Client: The site on this Leptospira anti-sigma factor antagonist has a lone glutamate, on a helix beside several hydrophobic side chains. What suits such a surface in an antibody Fv?

The target is: MSGKERVVISLNYEVLNGDHENLRAFLNSHLEGSPSLVVLDLQEVQVLTSIALGALVAFANRLRSQGTRLETVNVSPKLLEIIKIVSLDQTLGIR

The starting Fv is: VH: EVQLVQSGAEVKKPGESLKISCKGSGYSFTYYSIGWVRQMPGKGLEWMGIIYLLTSNTRYSPSFQGQVTISADKSISTAYLQWSSLKASDTAMYYCARSESGGRGGFAFDYWGQGTLVTVSS VL: QSVLTQPPSVSGAPGQRVTISCTGSSSNTEAFYGVHWYQQLPGTAPKLLIYGDDERPSGVPDRFSGSKSGTSASLAITGLQSEDEADYYCQSLLGPSGDRVFGGGTKLTVL

Predicted complex (target, then binder):
């Protein structure tokens, strides 16, 4: 099992607005190498659906349970305000 | 198919406690938020507060902070509104309503419960 | 102190167009989230009619429309029908806190 210390997952609306199970599978596919750090890149994202946000939270909780660190980067000011309104900025490791 | 079903009407006396419920079905309950809205007889809608179910964090309108408790039991898809000591001025209709958590739809309340009438009198 | 101000009542004849205004400070109506409108028919729970200033949920007829200009939002109802007789509420969010604020409500009477 070759491991990478760090994996970056770039998210876009094609992935985020798809089937919830497909989004979950997409996220989990990046864990094959057992990384110590996962970075979510939200550069292309301004808003989230509840389903997409729920999938990201479930992913974050899975990483926490496995001892894998999570950071979320390139969060727009609008999306950051949304994440803070729903109190998820610590859960998603906003940087 | 999305439904919010609230507990039945209540007739209470001042000083009594009360916990009313709002059960969600037909959707992924924990991915959404539940807000509570008061409507006093003949009056308008007043936002009381909200629970963000992804974190269980609550936020209250300043007018209701310390007056009520909002909570949920995620295992049975149910949100609650609770008073430790009712007043006659708590006589009103109480609605629960669902809101998106991710900002799509502008956090509008897209589905509403049928309401729970609470009457507090001696 | 930010309050959404609506006229207490408006009226119109069947087939006419009516508008209902919702006026607040810039902080109430400038949020990224828009102004939402709810219809409350007598004896019933509110129902989402318009969200994000001008978006209609599925099942809401296109004779209901919303708009916003500056600190004022407007709900327009064309082709007025007797079943439109209801209370109408606007709602927005207070800045970055996310606290919700409802307008005082407008009673629509169909003559």

Consultant: Structures and outcomes here are all computed, with each swap's effect inferred from a modelled interface rather than measured. Numbering is sequential along each chain, and antibody residues are marked heavy or light. Each trial is compared with the parent, the best design so far.

Client: Where does heavy N57F stand relative to the parent?

Consultant: Far behind in predicted binding. The CDR-H2 asparagine hydrogen-bonds to target S87, whereas phenylalanine can only rest against it. CDR-H3 also loses hydrogen bonds to target L48 and S50, despite a new backbone bond from heavy G103 to L48, so the disturbance seems to spread.

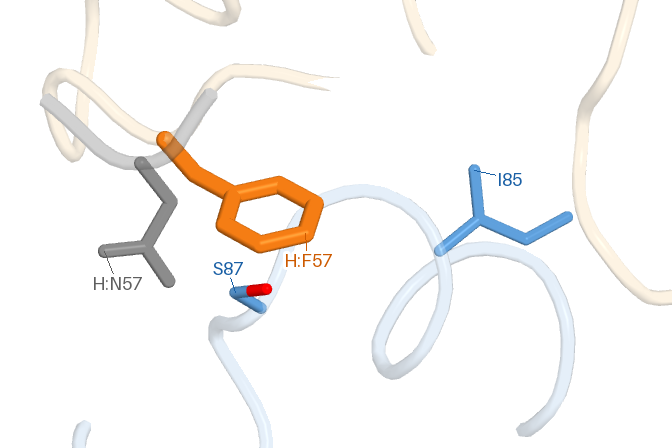
Heavy N57F beside target I85 and S87, with the old side chain gray, the new one orange and target residues blue. In every panel, a dashed line is a polar contact in that particular model; the description keeps to bonds found in a majority of the models.

Client: What happens to binding with light Y33L?

Consultant: It is predicted to fall sharply. This CDR-L1 tyrosine hydrogen-bonds to target E81 and lies against E81, I82 and I85. The variant cannot be placed reliably, but leucine lacks both the ring and the hydroxyl that probably suit this mixed surface.

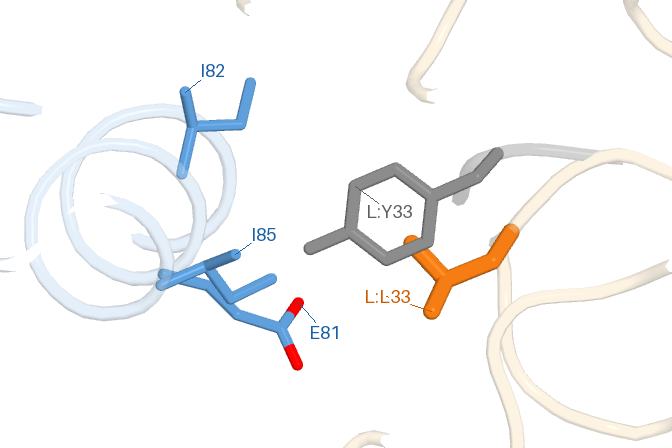
Light Y33L laid onto the parent's pose, near target E81, I82 and I85.

Client: Give me the expected outcome of heavy E100Y.

Consultant: Likely much impaired. The CDR-H3 glutamate hydrogen-bonds to both the backbone and side chain of target S50. No dependable pose emerges with tyrosine, whose bulky ring presumably cannot reproduce the carboxylate's grip.

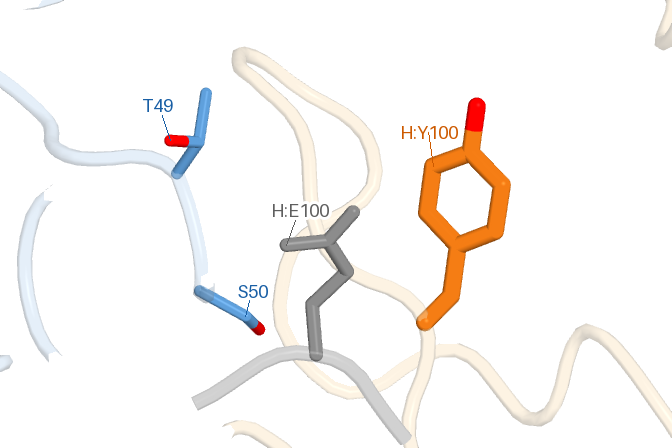
Heavy E100Y superimposed on the parent's pose, near target T49 and S50.

Client: Does heavy G103D make a weaker binder?

Consultant: Yes, a far weaker one by prediction. This CDR-H3 glycine only grazes target L48 and I82. The variant's placement is uncertain, though aspartate may restrict the loop's shape or put charge too near hydrophobic groups.

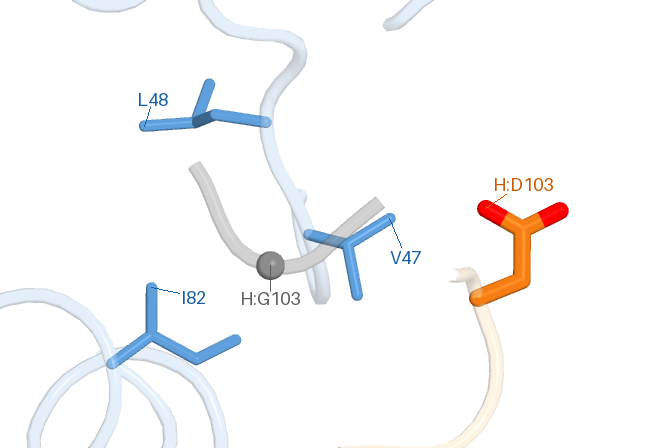
Heavy G103D overlaid on the parent's pose, with target V47, L48 and I82.

Client: Is heavy S99A expected to increase affinity?

Consultant: No, a large decrease is expected. Neither residue at this CDR-H3 position touches the target consistently, and the only loss is light F32's contact with target K78. The contacts do not explain so large an effect.

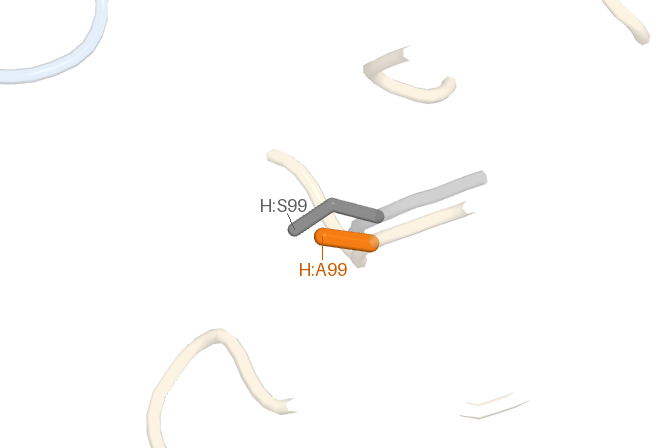
Heavy S99A, with no target residue close enough to draw.

Client: Does heavy R104I strengthen or weaken the complex?

Consultant: It strengthens the modelled complex, and this variant becomes the parent. Both CDR-H3 residues sit against target T49, and arginine's backbone hydrogen bond to target L48 drops out here, so contacts leave the gain unexplained. Perhaps the branched, uncharged isoleucine steadies the loop.

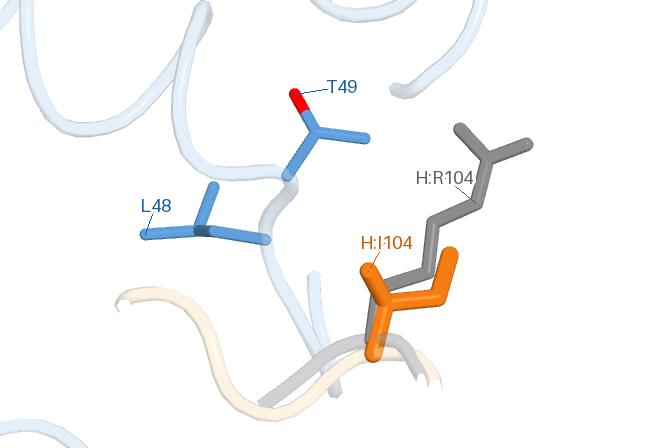
Heavy R104I next to target L48 and T49.

Client: How does heavy G103R compare with that parent?

Consultant: It is predicted to trail far behind. Where glycine hardly meets the target, arginine touches target V47 and makes a backbone hydrogen bond with L48. However, heavy I104 loses target T49, and light Y33 loses target I85. Since aspartate also fares badly, the loop may need glycine's small size or flexibility.

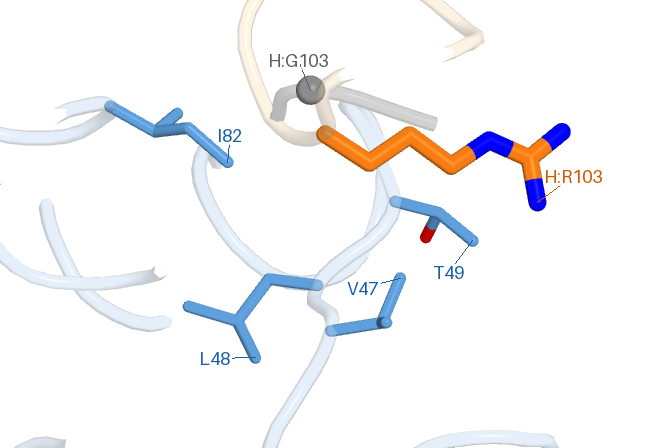
Heavy G103R among target V47, L48, T49 and I82.

Client: Suppose light G95R goes in. What does binding do?

Consultant: Predicted binding increases, and the swap joins heavy R104I in the parent. The CDR-L3 glycine merely brushes target E81, while arginine lies against it and forms a salt bridge. Light P96 gains contact with E81 too. Pairing opposite charges probably accounts for the benefit.

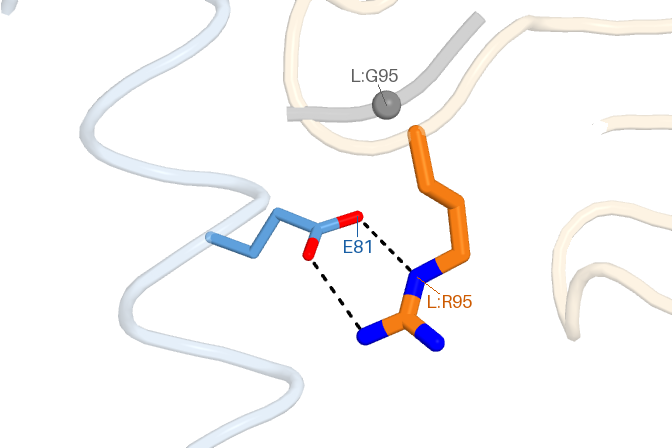
Light G95R beside target E81.

Client: What is the forecast for heavy E100F?

Consultant: Binding is likely to be severely impaired. Phenylalanine scarcely reaches target S50 and cannot make glutamate's hydrogen bonds. Heavy Y31 also loses its hold on that serine, and a new contact between heavy I104 and target V47 apparently cannot compensate.

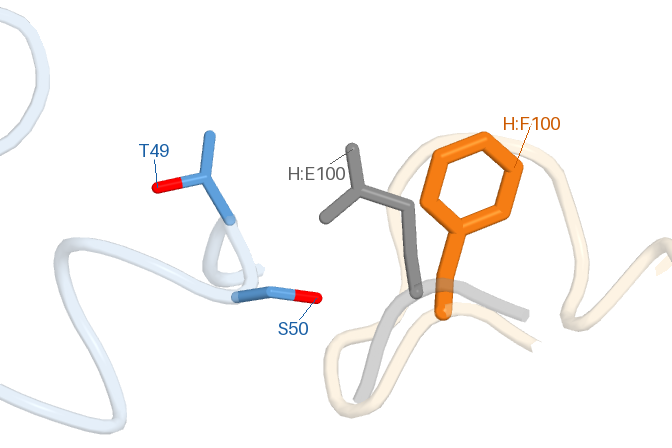
Heavy E100F near target T49 and S50.

Client: Would light Y33D leave the binder weaker?

Consultant: Yes, it is computed to be weaker. Aspartate forms a salt bridge with target K78 but gives up tyrosine's hydrogen bond to E81 and its packing against E81 and I85. Light P96 also loses target E81. The new charge pair seems worth less than what it replaces.

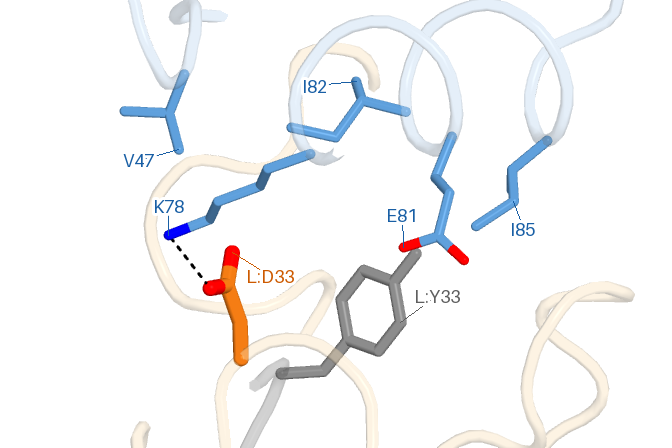
Light Y33D with target V47, K78, E81, I82 and I85.

Client: Should I expect higher affinity from heavy F107L?

Consultant: No, a decrease is expected. The CDR-H3 phenylalanine spans target I82, I85 and V86, while leucine keeps only I85. Heavy Y31 and E100 also lose hydrogen bonds to target S50. The broad ring probably covers this hydrophobic patch better.

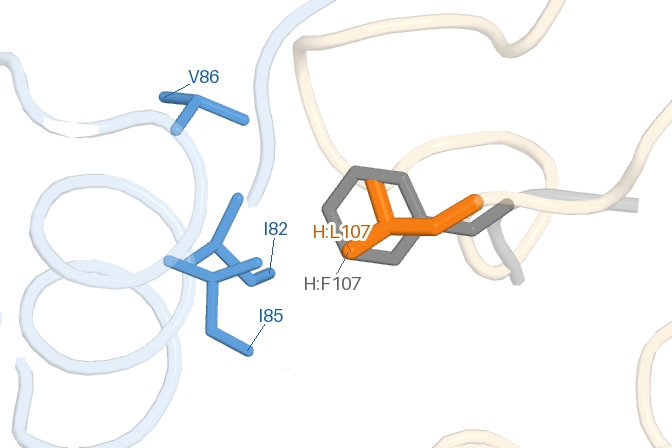
Heavy F107L facing target I82, I85 and V86.

Client: Does heavy E100R tighten or loosen the complex?

Consultant: It loosens it greatly, by prediction. Arginine only skims target S50, glutamate's hydrogen bonds vanish, and heavy Y31 loses S50 as well. Arginine's side chain donates hydrogen bonds, whereas this spot seems to need a compact acceptor.

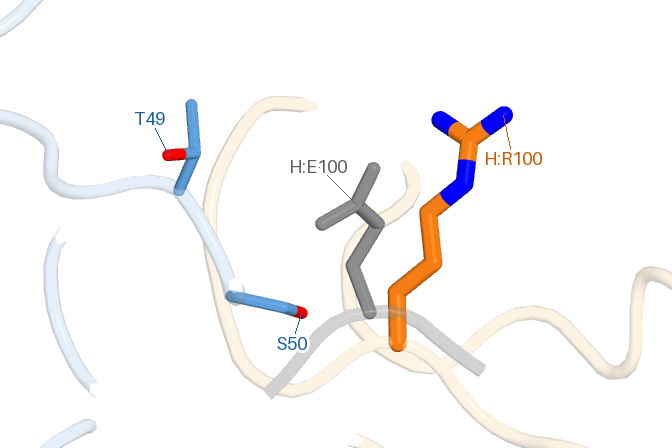
Heavy E100R alongside target T49 and S50.

Client: Where does light G98M rank against the parent?

Consultant: Far behind in computed binding. Methionine in CDR-L3 settles against target I85, which glycine only grazes. But heavy Y52 and F107 lose I85, and heavy N57 loses its packing against target S87. The added bulk may displace more useful partners.

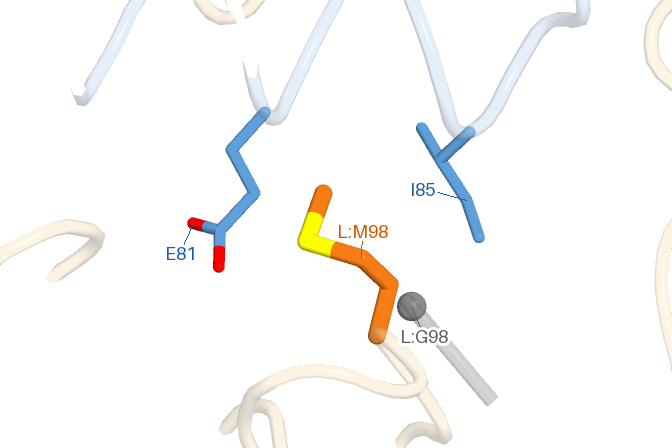
Light G98M near target E81 and I85.

Client: What becomes of binding with light Y33R?

Consultant: It is predicted to drop steeply. Arginine makes no salt bridge with target E81, and trades tyrosine's contacts for glancing ones with target K78 and I82. Heavy-chain hydrogen bonds to target L48 and S50 are lost too. Opposite charges evidently need suitable geometry to pair.

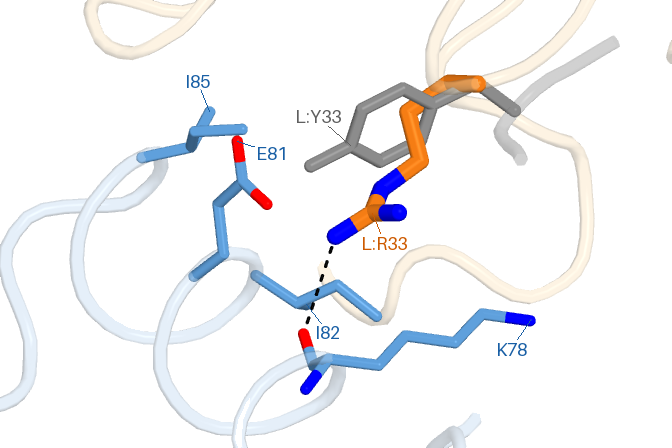
Light Y33R amid target K78, E81, I82 and I85.

Client: Tell me the expected result of heavy T55S.

Consultant: Likely improved, so the swap is kept. In CDR-H2, threonine touches target L88. Serine retains that contact, adds one with target S87 and hydrogen-bonds to the backbone of target V86. Shedding the methyl group may let the hydroxyl approach more closely.

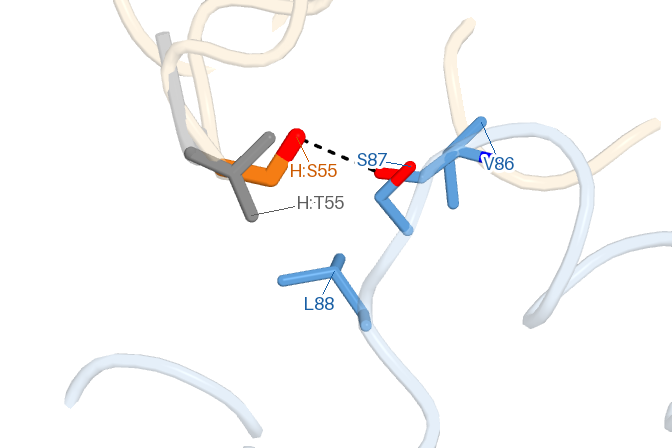
Heavy T55S beside target V86, S87 and L88.

Client: Which design is best overall?

Consultant: Heavy T55S + heavy R104I + light G95R, which is predicted to bind far better than the start and has a confidently modelled interface.

Its sequence is: VH: EVQLVQSGAEVKKPGESLKISCKGSGYSFTYYSIGWVRQMPGKGLEWMGIIYLLSSNTRYSPSFQGQVTISADKSISTAYLQWSSLKASDTAMYYCARSESGGIGGFAFDYWGQGTLVTVSS VL: QSVLTQPPSVSGAPGQRVTISCTGSSSNTEAFYGVHWYQQLPGTAPKLLIYGDDERPSGVPDRFSGSKSGTSASLAITGLQSEDEADYYCQSLLRPSGDRVFGGGTKLTVL

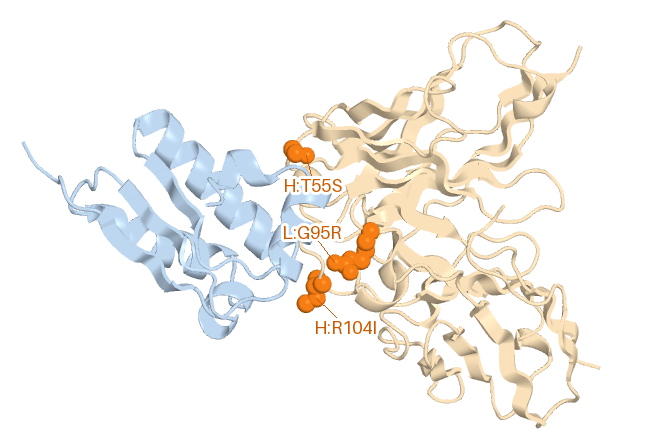
The whole final complex, with the target pale blue, the binder pale orange and the swapped side chains as orange spheres.

Client: So what does this target want from a binder?

Consultant: The predictions favor aromatic cover for target I82, I85 and V86, supplied by heavy Y52, heavy F107 and light Y33. Target E81 suits that light-chain tyrosine's hydroxyl together with an arginine at light 95. Target S50 favors glutamate at heavy 100, with heavy Y31 and Y32 alongside. Around target V86 to L88, they favor small polar groups, serine at heavy 55 and asparagine at heavy 57, next to the hydrophobic heavy L54. Isoleucine is preferred over arginine at heavy 104, where CDR-H3 pairs its backbone with target L48.

They argue against replacing the glycines at heavy 103 and light 98 with larger residues, against treating heavy S99 as dispensable, and against gaining a new contact at the expense of established ones.